Editing an antibody against a spider zinc-finger protein

The surface this antibody Fv covers runs from a patch of short strands and loops onto neighbouring helices, mixing charged side chains with hydrophobic ones. It belongs to the SPIN-DOC-like zinc-finger domain-containing protein of Araneus ventricosus. All structures and binding outcomes here are computed, and none has been tested by experiment.

Target sequence: MASGKKKRRTEEENREFNQDWTESFAFICNTDGLLTCLICHEKLGHNKKSNLERHFTTKHTQFADKYPTGDARKKAVDELQKNSQVPC

Starting design: VH: QVQLVQSGAEVKKPGASVKLSCKASGYTFTKHNMHWVRQAPGQSLEWLGWINPLFDLTQYSQKFQDRVTITRDTSARTSYMELSSLRSGDTAVYFCARLMVIQLGVYLDYWGKGTLVTVSS VL: DIQMTQSPDSLAVSLGERATINCKSSQSFPDSKNGKYNLAWYQQKPGQPPKVLIYWASRRESGVPDRFSASGSGTDFTLTISSLQAADVAVYYCHQSESLPYTFGQGTKVEIK

Numbering is sequential along each chain. Binder residues carry VH or VL, and residues without a prefix are the target's. Each step edits the best design so far, called the reference, and is compared with it.

Does VL E98->P make the binder less effective? No, it is predicted to be equally effective, and the reference stays. This CDR-L3 glutamate forms a salt bridge with K43. Proline gives up the charge but still rests against K43 and adds a hydrogen bond between the backbones, so the salt bridge appears replaceable.

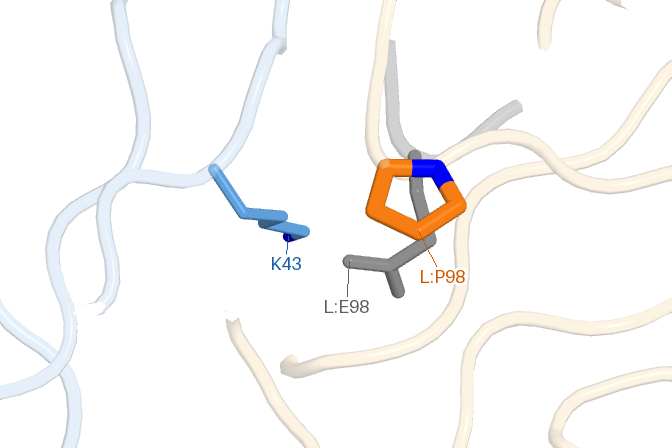
VL E98->P beside K43, with the old side chain gray, the new one orange and target residues blue. Only one of the repeated predictions is pictured each time, with dashes for its possible hydrogen bonds; the discussion ignores those that don't recur across predictions.

Would VH L57->G be a gain or a loss for binding? A predicted loss, so leucine stays. In CDR-H2 it lies against Q62 and F63 on a target helix, whereas glycine only grazes Q62. Removing the side chain probably leaves a hydrophobic patch uncovered and makes the loop more flexible.

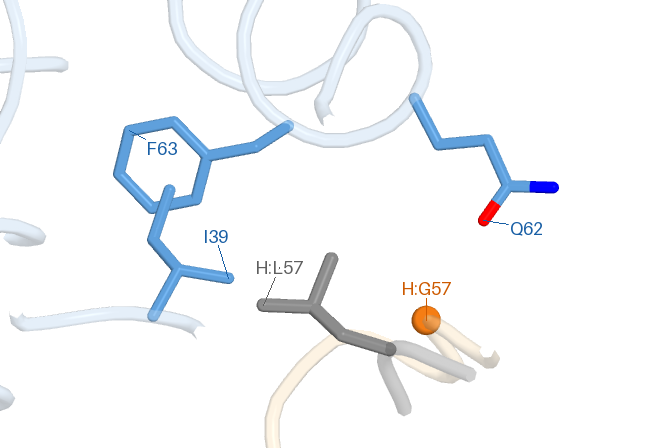
VH L57->G with target I39, Q62 and F63.

Would the VH D56->N/L104->R variant bind more weakly or more strongly than the reference? More weakly, by prediction, and it is set aside. The CDR-H2 aspartate lightly touches Q62 and K66, while asparagine finds no lasting partner. In CDR-H3, arginine keeps the leucine's contacts with I28, N30 and T36. Losing a negative charge near K66 could hurt, as could putting a positive one in the leucine's place, but the two effects cannot be separated.

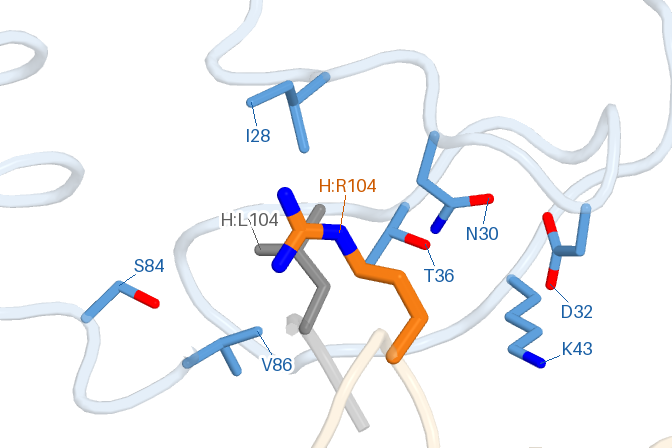
VH L104->R with target I28, N30, D32, T36, K43, S84 and V86.

Does VH Q59->N/VL S32->R count as gain, loss or neutral? Loss, in the model, and neither edit is kept. VH position 59 goes from brushing C40, K59 and H60 to brushing only K59. The CDR-L1 arginine reaches D32 and L34 but brings its charge close to K43, and VL K33 loses its backbone hydrogen bond to D32. Repulsion between like charges may contribute.

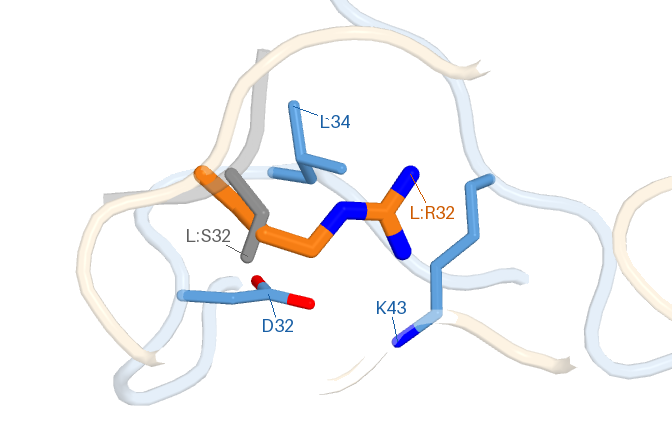
VL S32->R with target D32, L34 and K43.

How does predicted affinity change with VH L104->E/VL L100->F? It falls, leaving the reference in place. Glutamate abandons I28, N30 and T36 for D32, another acid, and makes a backbone hydrogen bond to K43. The CDR-L3 phenylalanine keeps its backbone bond to E42 and adds packing on C40 and E42. Meanwhile CDR-H2 loses backbone bonds to Q62 and K66, so the cost may lie in a shift of the whole pose.

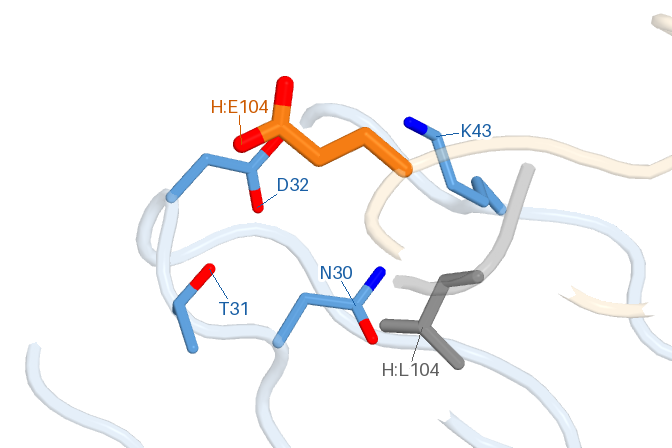
VH L104->E with target N30, T31, D32 and K43, the old binder laid onto the new pose.

Is binding tighter, looser or the same with VH F55->L/L104->Y? Tighter, as modelled, and this becomes the reference. The CDR-H2 leucine lets go of E79 but retains the phenylalanine's packing on Y67, A76 and L80, and its backbone now bonds to Y67 as well as K66. Tyrosine lies along N30, T31 and D32, hydrogen bonds to T31 and makes a backbone bond to K43. A compact hydrophobe plausibly suits the helices and a polar aromatic the loop, though the credit belongs to the pair.

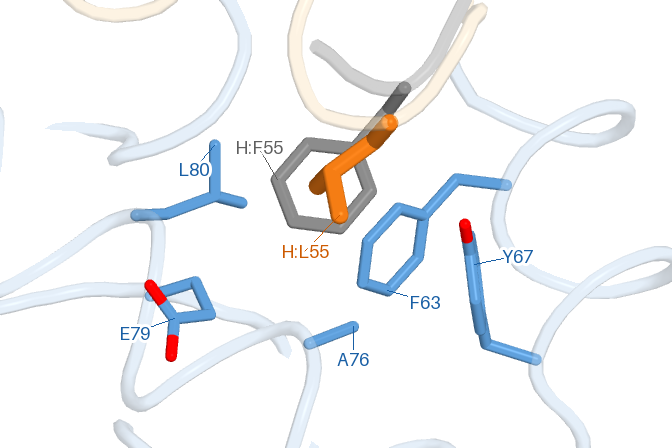
VH F55->L with target F63, Y67, A76, E79 and L80.

Does VH V101->S render the binder less effective? Yes, by prediction, so valine remains. This CDR-H3 residue sits against H41, whereas serine merely skims S84. Other VH residues move onto H41, but VH Y104 loses its contact with N30 and its bond to T31. The valine probably both covers the histidine and steadies its own loop.

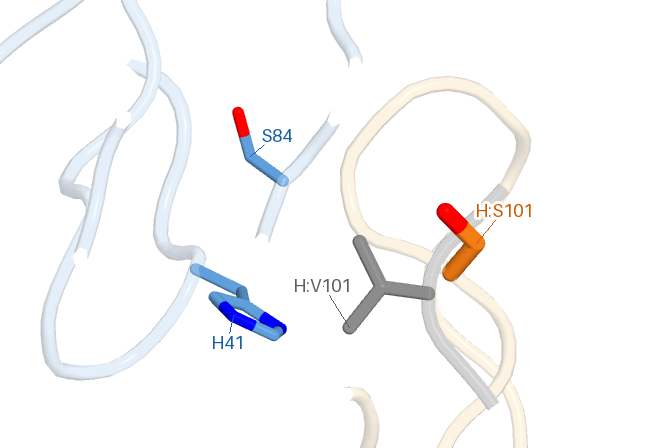
VH V101->S with target H41 and S84.

Would VL S99->N be a gain or a loss? A computed loss, and it is dropped. In the reference, this CDR-L3 serine hydrogen bonds to both E42 and K59, while asparagine holds only E42. The small hydroxyl seems better placed to bridge the two oppositely charged residues.

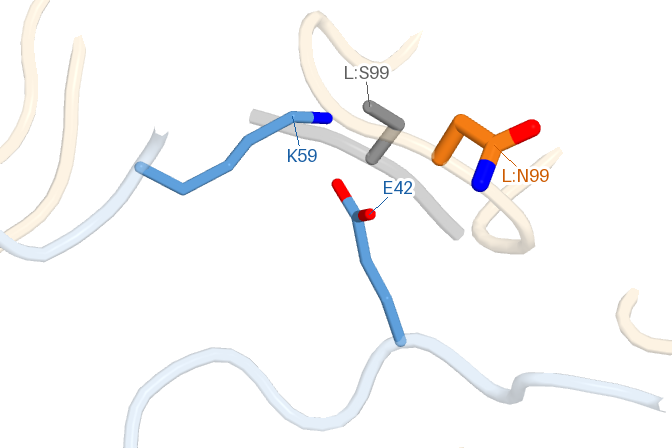
VL S99->N with target E42 and K59.

Would the VH L55->Y variant bind more weakly or more strongly? Far more weakly, the prediction says, and leucine is retained. Leucine nestles among Y67, A76 and L80, but with tyrosine the complex has no reliable modelled arrangement, so its contacts cannot be read. Since phenylalanine fitted here at the start, the added hydroxyl may be too long or too polar for the site.

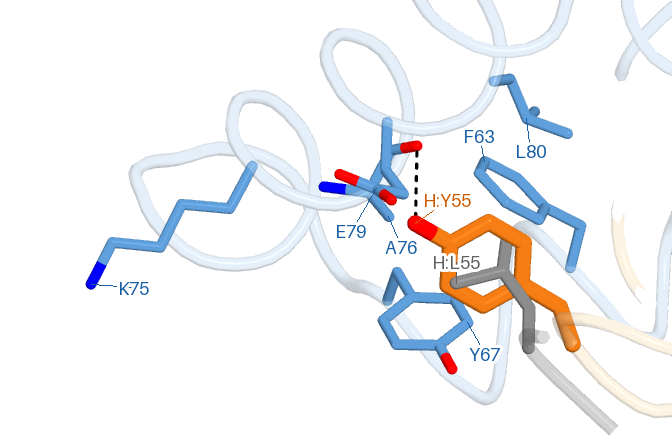
VH L55->Y with target F63, Y67, K75, A76, E79 and L80.

Is VH T30->Y/D56->S gain, loss or neutral? Loss, as computed, and the reference stands. In CDR-H1, tyrosine trades the threonine's backbone bond to N83 for packing against it. Serine loses the backbone bond that the aspartate now makes to K66, and VH L55 loses its bond to Y67. Both variants lacking VH D56 fare worse, which suggests the acid is useful, although each carries a second edit.

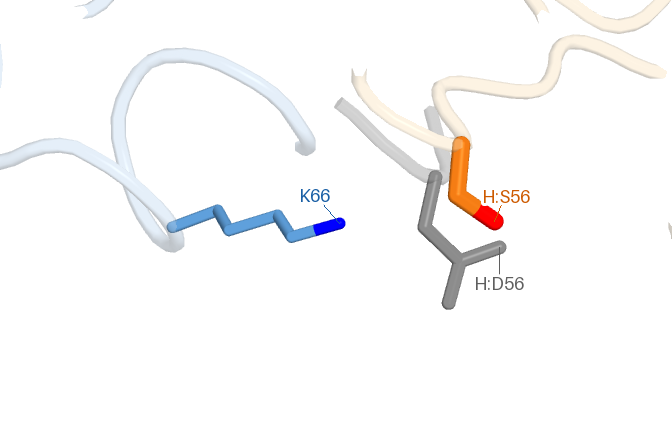
VH D56->S with target K66.

What does VL S32->F/N34->Q do to predicted affinity? It holds steady, so the edits are not adopted. Both CDR-L1 residues touch the target only lightly beforehand. Phenylalanine spreads over L34, K43, L44 and G45, while glutamine has no stable contact. Hydrogen bonds from VH to T31, K59 and Y67 disappear, perhaps offsetting the new packing.

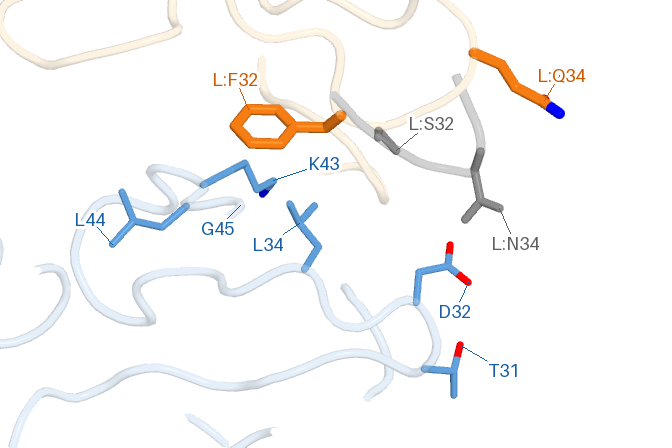
VL S32->F/N34->Q with target T31, D32, L34, K43, L44 and G45.

Does VH L57->I give tighter, looser or the same binding? Tighter, in the model, and it is carried forward. Isoleucine keeps Q62 and F63 and also reaches K66 and Y67, while neighbouring VH D56 gains a salt bridge to K66. Branching nearer the backbone may fit the helix better and help position the loop. Taken with the glycine result, this suggests that both hydrophobic bulk and shape matter here.

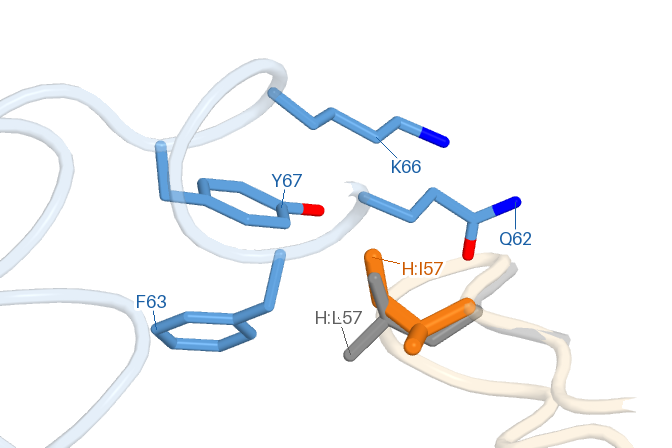
VH L57->I with target Q62, F63, K66 and Y67.

Does VH N33->Y/VL L100->T make the binder less effective? No, it is predicted to be more effective and becomes the reference. The CDR-H1 asparagine hardly reaches I39 and H41, while tyrosine presses on both and hydrogen bonds to the I39 backbone. Threonine gives up the leucine's contact with C40 and only brushes K59, and VH W50 regains C40. The tyrosine looks like a useful space filler, but neither edit is tested alone.

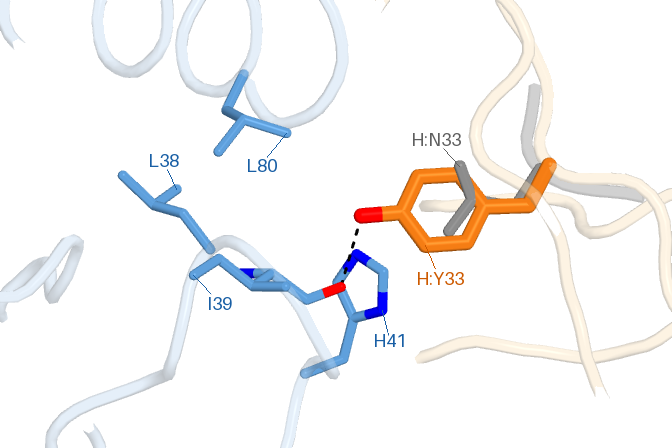
VH N33->Y with target L38, I39, H41 and L80.

Would VL K33->S/S99->Y be a gain or a loss? A modelled loss, so both are discarded. In CDR-L1, serine still touches D32 but loses the lysine's backbone bond to it and the contact with G33. Tyrosine leans on E42 in place of hydrogen bonding to E42 and K59. That echoes the asparagine result at VL position 99, though either edit could contribute.

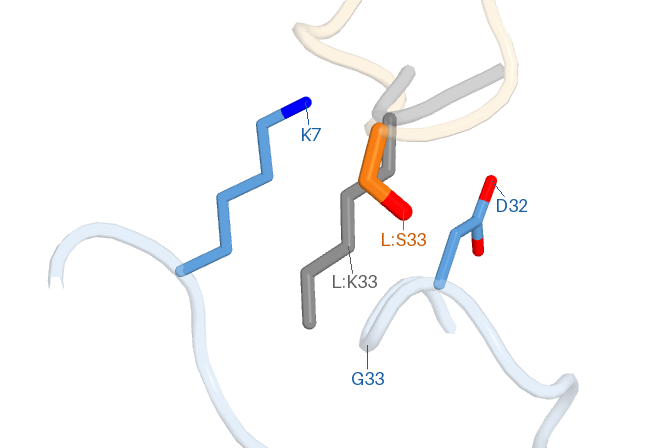
VL K33->S with target K7, D32 and G33.

Would the VH L54->F variant bind more weakly or more strongly? Probably neither: the predictions are roughly equal, and leucine stays. Both side chains rest on E79 from CDR-H2, and the larger ring finds no additional partner.

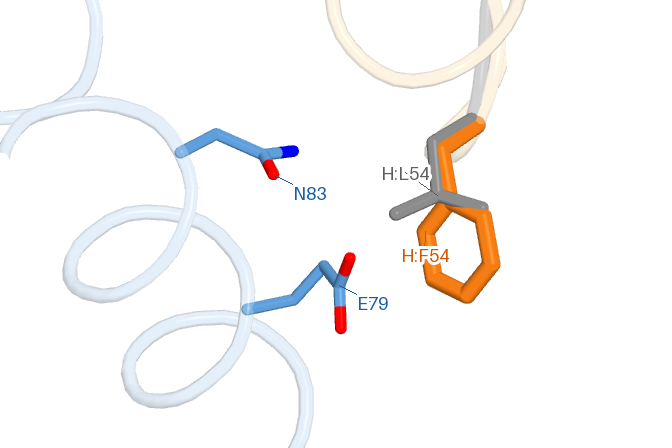
VH L54->F with target E79 and N83.

The best design overall carries VH N33->Y/F55->L/L57->I/L104->Y and VL L100->T. It is predicted to bind far better than the starting design, and its interface is modelled with confidence.

Final design: VH: QVQLVQSGAEVKKPGASVKLSCKASGYTFTKHYMHWVRQAPGQSLEWLGWINPLLDITQYSQKFQDRVTITRDTSARTSYMELSSLRSGDTAVYFCARLMVIQYGVYLDYWGKGTLVTVSS VL: DIQMTQSPDSLAVSLGERATINCKSSQSFPDSKNGKYNLAWYQQKPGQPPKVLIYWASRRESGVPDRFSASGSGTDFTLTISSLQAADVAVYYCHQSESTPYTFGQGTKVEIK

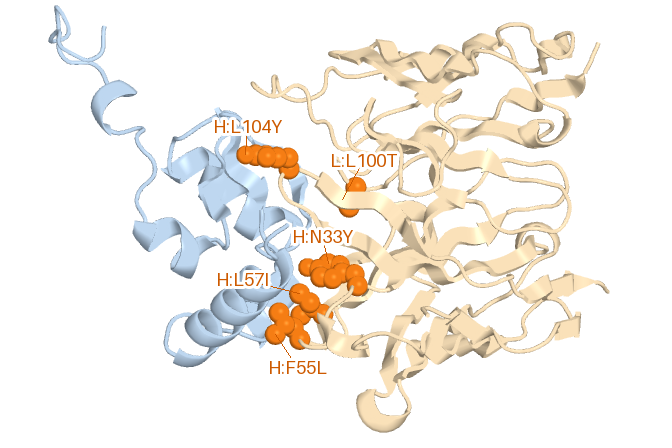
The whole final complex, with the target pale blue, the binder pale orange and side chains that differ from the start as orange spheres.

On this target's helices, the predictions favor compact hydrophobic side chains: leucine at VH 55 against Y67, A76 and L80, and isoleucine at VH 57 against F63. Between them, an aspartate at VH 56 pairs with K66. Around I39, C40 and H41 they favor cover from VH Y33, W50 and V101. The best design also lays a tyrosine at VH 104 along N30 to D32 and keeps the backbone of VL K33 bonded to D32, while a small hydroxyl at VL 99 links E42 and K59. Both tyrosines arrive with partner edits, so their individual worth is uncertain.

The predictions argue most strongly against tyrosine at VH 55, and also against glycine at VH 57, serine at VH 101 and larger residues at VL 99. Evidence from paired edits cautions against removing VH D56, charging VH 104 or placing arginine at VL 32 near K43. Added aromatic bulk at VH 54, or at VL 32 in the pairing tried, brings no predicted benefit.